The binder, a nanobody, covers a mostly helical surface of adenosylmethionine decarboxylase, where tyrosine, phenylalanine and valine side chains lie among charged and polar ones.

Target sequence: MFGPHLTLDLSECNPRKLSDLTYIYNLLDELPDVIGMHKITPPYTFVYRPTHNPGEWGISGFVIIAESHVSIHTFPDNGHAFVDIFSCKQFDLHKAMNFVVSSLEARRADKKISGRGKEYPREIESAREIVARSRPTLRH

Starting binder: QLQLVESGGGLVQAGGSMRLSCAASGTLTDTRIGWHRQAPGKQRELVAKIVFDVPLYDDSVKGRFTISRDNTKNTVYLQMNSLKVEDTAVYYCAARDLSSTSADYWGQGTQVTVSS

Here is the predicted structure of the unmutated complex.
Amino acid sequence: MFGPHLTLDLSECNPRKLSDLTYIYNLLDELPDVIGMHKITPPYTFVYRPTHNPGEWGISGFVIIAESHVSIHTFPDNGHAFVDIFSCKQFDLHKAMNFVVSSLEARRADKKISGRGKEYPREIESAREIVARSRPTLRH
Amino acid sequence: QLQLVESGGGLVQAGGSMRLSCAASGTLTDTRIGWHRQAPGKQRELVAKIVFDVPLYDDSVKGRFTISRDNTKNTVYLQMNSLKVEDTAVYYCAARDLSSTSADYWGQGTQVTVSS
Repeated sequence: MFGPHLTLDLSECNPRKLSDLTYIYNLLDELPDVIGMHKITPPYTFVYRPTHNPGEWGISGFVIIAESHVSIHTFPDNGHAFVDIFSCKQFDLHKAMNFVVSSLEARRADKKISGRGKEYPREIESAREIVARSRPTLRH
Repeated sequence: QLQLVESGGGLVQAGGSMRLSCAASGTLTDTRIGWHRQAPGKQRELVAKIVFDVPLYDDSVKGRFTISRDNTKNTVYLQMNSLKVEDTAVYYCAARDLSSTSADYWGQGTQVTVSS
């Protein structure tokens, strides 16, 4: 397994926070520090407004980190949000979840943890050899 | 405009303890607030911060320093134990309002001097 992928389905969030572009940007900007990861770019966030399903509007965003990414999609009218954290490095899942839940004031959160890169070698030296062309190092 | 006032600095012997305070002029909900320091001739570096309920520490101070918040006083504290000469610096309180800006507000700083 190359690394864990944490997915969070958040319900009954604060709709004002889910609709605040600046707030979502700052959340993505701070979350990598919470999980001990280093950003390689600033976050990118934007408003999504579908033509056919206007109640499904929200904010989408992501931040790229040296070991993977964090992404978020909000649905303010439904009080719902999706947060994905993928890393090739282990991180504190409880700390990450508590941060996201607290920051969005979610009253319910469903988490799923999965492995990514099941075809990758389990030993770190073999994994480095396979991944080395796409990243400088797997450690951070 | 949010104002931050640091206090509690001074001279202390190596191995000693000191507590810094940062009083904010307004409510700190939805705010990241923390402490940075700048030693002579060095760049300003993060020491500790609180984002909502999550404290974060630089590795050089982990286990020795504790950041905490008193919401009734809009005040953030930095408890510094087992102080080393290398901890000598001007300590700055810094905050960001997560709802309205991506820029930080800074206090004027307080000097901490650790003597051997």

All structures and binding changes described here are a computational model's predictions, not observations. Numbering is sequential along each chain rather than by an antibody scheme. Each variant is made from the best design so far, called the template.

Binder K49 forms salt bridges with target E30 and D33, V51 rests against target E30 and F99, and L98 lies on target Y23 and N26. What do K49G, V51D and L98T do together?

Prediction: The variant is far inferior by the score and cannot be placed reliably. Removing a positive charge and adding a negative one beside acidic residues probably hurts, though the substitutions are not separated.

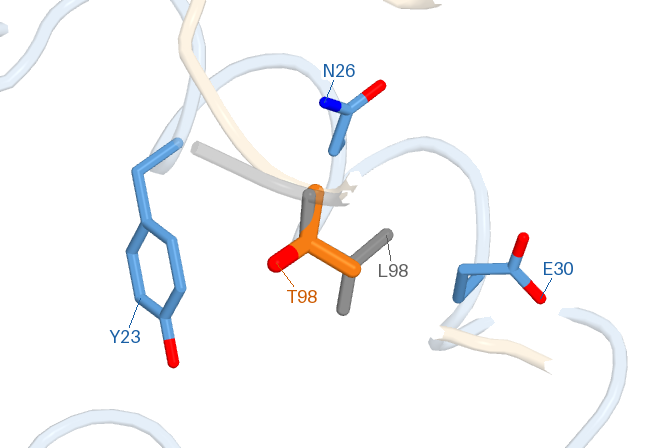
L98T overlaid on the earlier pose near target Y23, N26 and E30, with the old side chain gray, the new one orange and target residues blue. Each close-up shows one of several predicted models, with close polar atoms joined by dashes; some don't hold up in repeat predictions, and the text doesn't count them.

In CDR2, binder F52 contacts target Y23, F99 and S103. How does F52P compare?

Prediction: The two are about level, so the template stays. Proline keeps target F99 and S103 but gives up Y23, suggesting that a smaller nonpolar ring suffices. Elsewhere, binder S99 gains a hydrogen bond to target D20, while binder R96 loses its salt bridge to target D29.

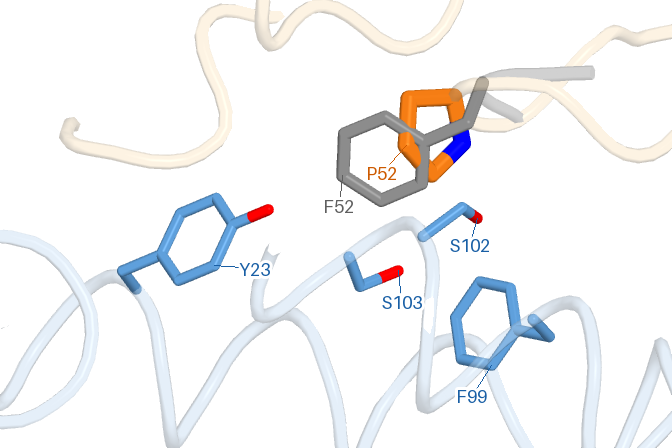
F52P beside target Y23, F99, S102 and S103.

In CDR3, binder S99 grazes target D20, T22 and Y23, and T101 grazes target T22 and N26. What if S99F and T101P accompany F52P?

Prediction: Superior by the score, this variant becomes the template. Binder F99 lies against target R16, K17, D20 and Y23, while P101 only brushes target T22. Since F52P alone changes little, the gain probably comes from the CDR3 pair, perhaps because the phenyl ring covers the tyrosine and the carbon stems of the charged side chains.

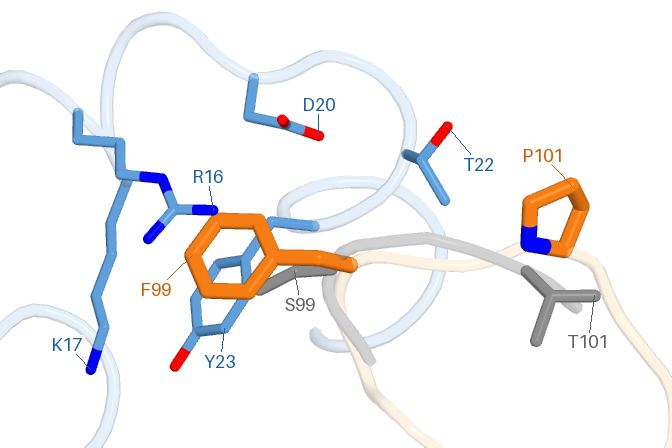
S99F and T101P with target R16, K17, D20, T22 and Y23.

Binder T29 has no lasting target contact, and D53 just reaches target S102. What follows from T29I and D53G?

Prediction: The pair is superior by the score and is carried forward. I29 still has no steady partner and G53 only skims target N98 and S102, but binder R32, P52 and V54 gain packing against target E30, S102 and N98, respectively. Glycine may let CDR2 settle closer, although neither substitution is tested alone.

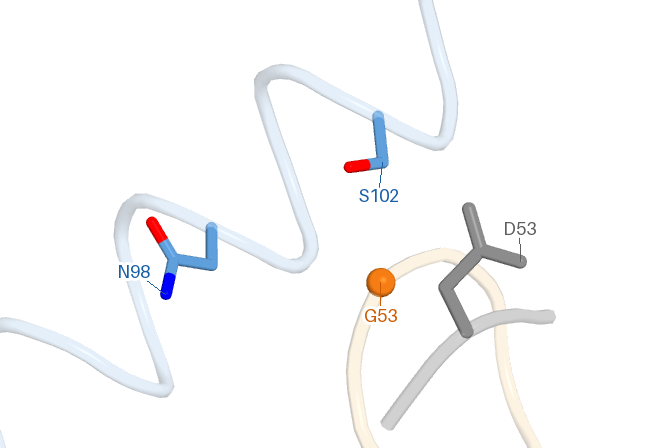
D53G near target N98 and S102.

Binder R32 leans on target E30 and forms a salt bridge with it. How does R32E fare?

Prediction: It is far inferior by the score, and no dependable pose emerges. The charge reversal likely turns attraction to E30 into repulsion.

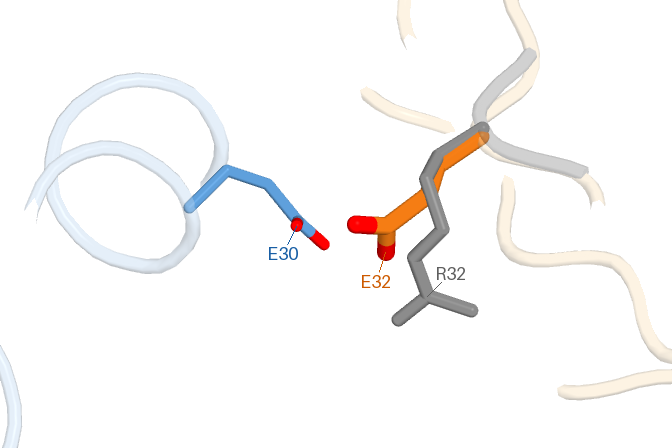
R32E overlaid on the earlier pose beside target E30.

Binder F99 covers target R16, K17, D20 and Y23. What is the effect of F99Q?

Prediction: By the score, the variant is far inferior. Glutamine retains packing only with Y23, and binder S100 loses its backbone hydrogen bond to target N26. A flexible polar chain apparently cannot replace the broad ring.

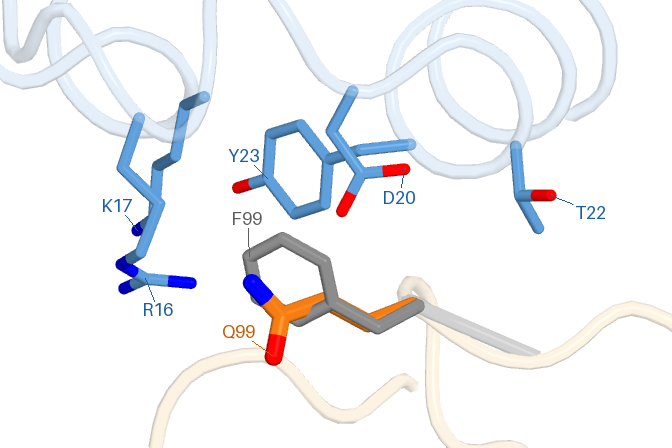
F99Q among target R16, K17, D20, T22 and Y23.

Binder K49 pairs with target E30 and D33, while V51 touches target E30 and F99. What happens with K49H and V51H?

Prediction: The result is far inferior by the score. H51 keeps valine's partners and hydrogen-bonds to E30, but H49 holds no stable contact, and binder P52 loses its packing. Histidine, shorter than lysine and mostly neutral, probably cannot sustain the salt bridges.

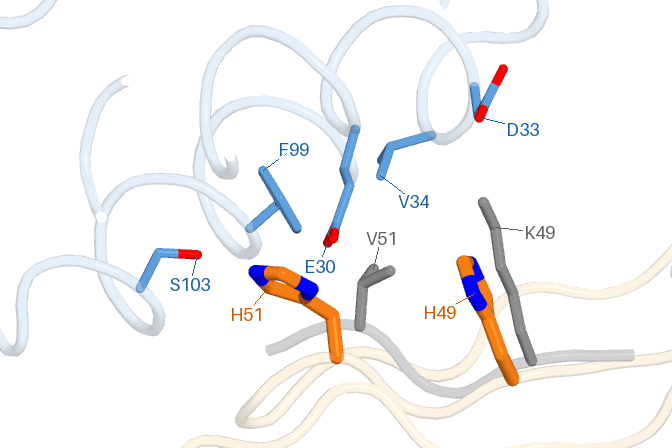
K49H and V51H with target E30, D33, V34, F99 and S103.

Binder L56 sits against target D33 and V34, and D97 lightly touches target N26. Where do L56I and D97K leave the design?

Prediction: They leave it inferior by the score. Both positions keep their partners. Elsewhere, binder D30 gains a salt bridge to target R16, while binder K49 and V54 lose some packing. These mixed changes do not clearly explain the result.

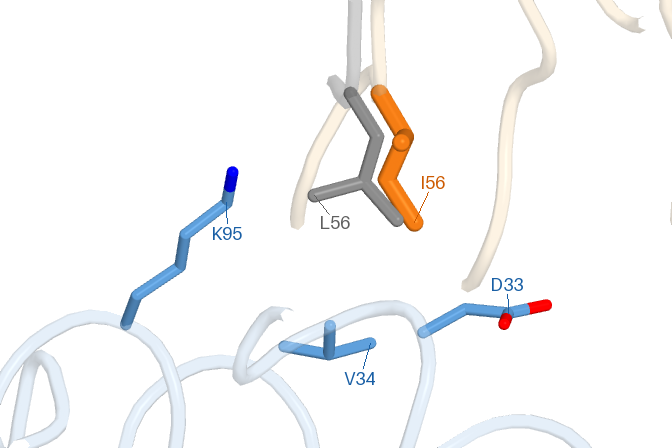
L56I near target D33, V34 and K95.

Binder V51 nestles against target E30 and F99. What does V51R do?

Prediction: This variant is far inferior by the score. Arginine adds a salt bridge to target E30 and a hydrogen bond to target S103. However, binder K49 loses its own bridge to E30, and P52 comes off target F99. The long side chain seems to crowd out its neighbours.

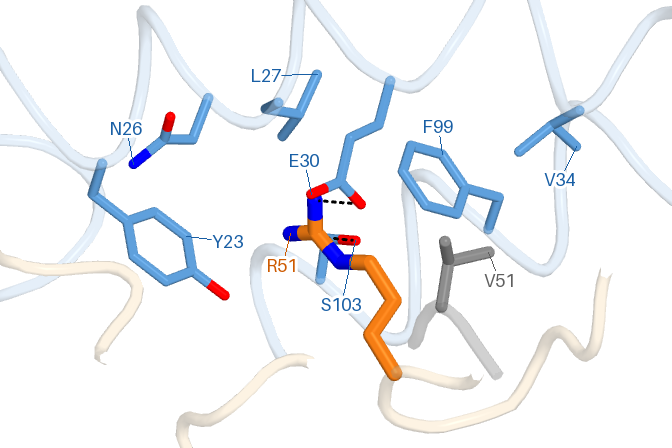
V51R amid target residues including E30, F99 and S103.

Binder G53 skims target N98 and S102, L98 lies on target Y23 and N26, and the backbones of L98 and S100 hydrogen-bond to N26. How do G53K, L98H and S100G compare with the template?

Prediction: Together they are far inferior by the score, with no trustworthy placement. Disturbing CDR3's hold around target N26 is one possible cause, but there are no reliable contacts to confirm it.

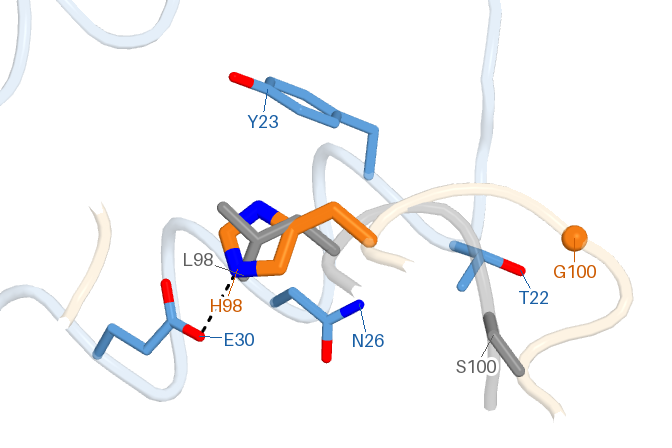
L98H and S100G near target T22, Y23, N26 and E30.

Binder P52 fits against target F99, S102 and S103. What comes of P52D?

Prediction: By the score, aspartate is far inferior. It keeps target F99 and hydrogen-bonds to S102, yet binder K49 loses both salt bridges. A site that accepts phenylalanine or proline probably penalizes a partly buried charge.

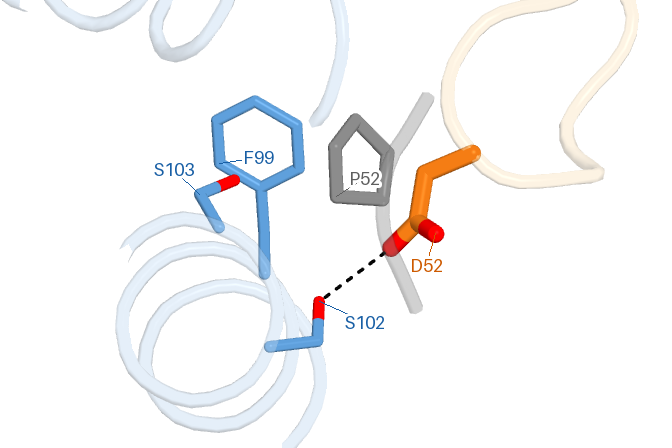
P52D beside target F99, S102 and S103.

Binder G53 is barely in reach of target N98 and S102, whereas binder F99 spans target R16, K17, D20 and Y23. What about G53L with F99G?

Prediction: The combination proves far inferior by the score. Both new residues make only glancing contacts, and binder P52 loses its packing with target S102. Removal of the ring is the likely cause, in keeping with F99Q.

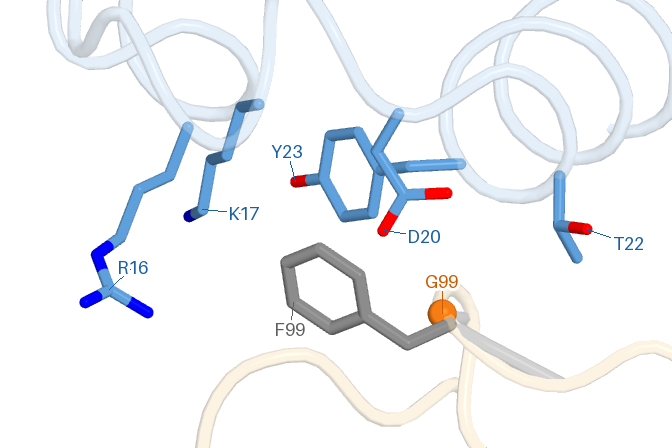
F99G with target R16, K17, D20, T22 and Y23.

Binder R96 now makes only marginal contact with target N26 and D29. How does R96K perform?

Prediction: The variant is superior by the score and takes over as the template. Lysine keeps the positive charge in a slimmer side chain and merely brushes N26. The contacts do not account for the gain.

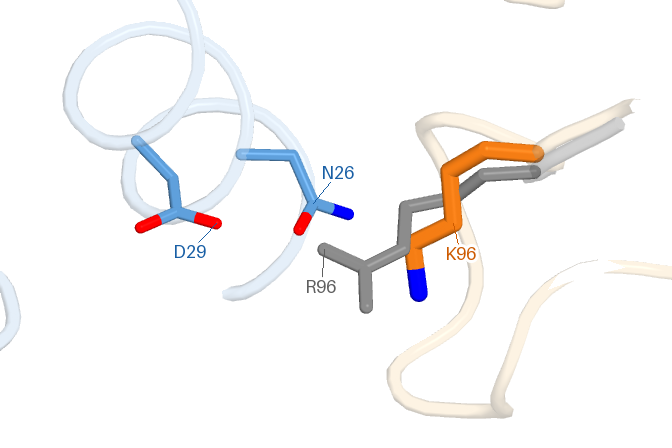
R96K near target N26 and D29.

Binder D30 forms a salt bridge with target K17 while lying near the like-charged target E105, and V54 contacts target K95, N98 and F99. What results from D30Y and V54F?

Prediction: The design is far inferior by the score, and its pose is uncertain. Loss of the salt bridge, excess aromatic bulk or both may be responsible.

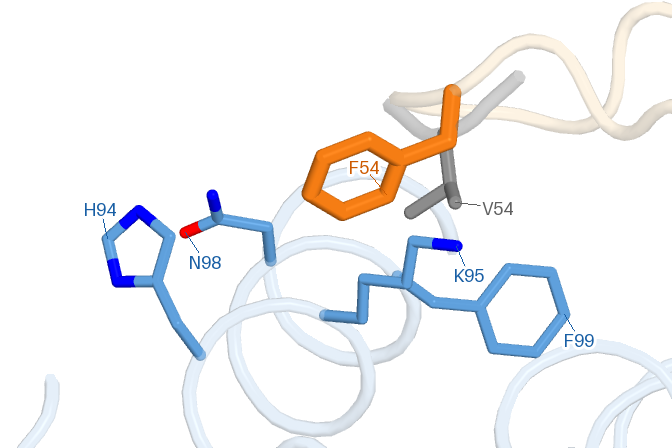
V54F beside target H94, K95, N98 and F99.

Binder P52 meets target F99, S102 and S103, P55 grazes target K95, and L98 rests on target Y23 with a backbone hydrogen bond to N26. What do P52E, P55Q and L98K yield?

Prediction: They yield a variant far inferior by the score. E52 keeps target F99 and S103 and hydrogen-bonds to S102, Q55 has no steady partner, and K98 adds a backbone hydrogen bond to target Y23. Binder V54, S100 and P101 lose contacts with target F99, N26 and T22, respectively. As with P52D, an acid at position 52 may contribute.

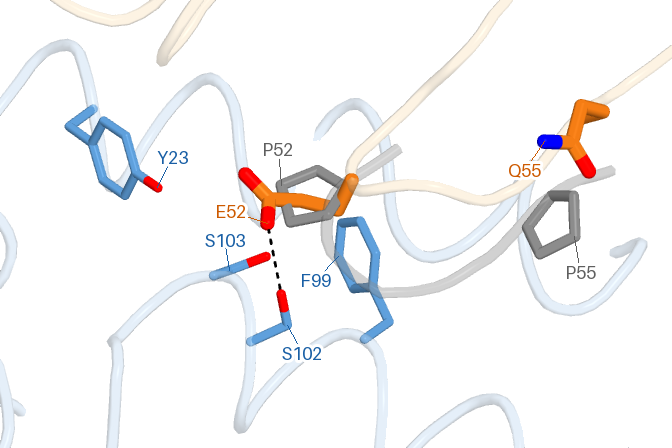
P52E and P55Q with target Y23, F99, S102 and S103.

The best design carries T29I, F52P, D53G, R96K, S99F and T101P. It is far superior to the start by the score, and its interface is predicted with confidence.

Final binder: QLQLVESGGGLVQAGGSMRLSCAASGTLIDTRIGWHRQAPGKQRELVAKIVPGVPLYDDSVKGRFTISRDNTKNTVYLQMNSLKVEDTAVYYCAAKDLFSPSADYWGQGTQVTVSS

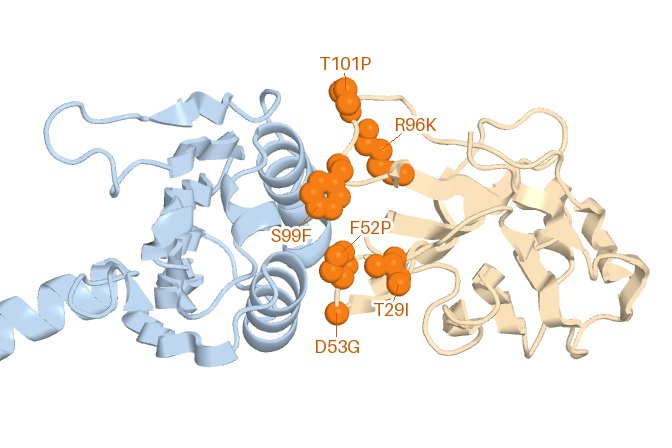
The final complex, with the target pale blue, the binder pale orange and side chains that differ from the start as orange spheres.

Against this target, the predictions favor positive side chains at binder positions 32 and 49, facing the acidic patch of target E30 and D33. They also favor an aromatic ring at binder position 99, covering target R16, K17, D20 and Y23. Nearby, binder L98, S100 and P101 hold target T22, Y23 and N26 through packing and backbone hydrogen bonds, and binder D30 pairs with target K17.

In CDR2, the favored design sets compact nonpolar residues at 51, 52 and 54 around target F99, and leucine at 56 against target D33 and V34. Binder I29 with G53, and separately K96, are preferred despite little direct contact. The predictions argue against acids at binder 32 or 52, bulky polar residues at 51, and removing the ring at 99. A new hydrogen bond or salt bridge is not expected to help when it costs established contacts.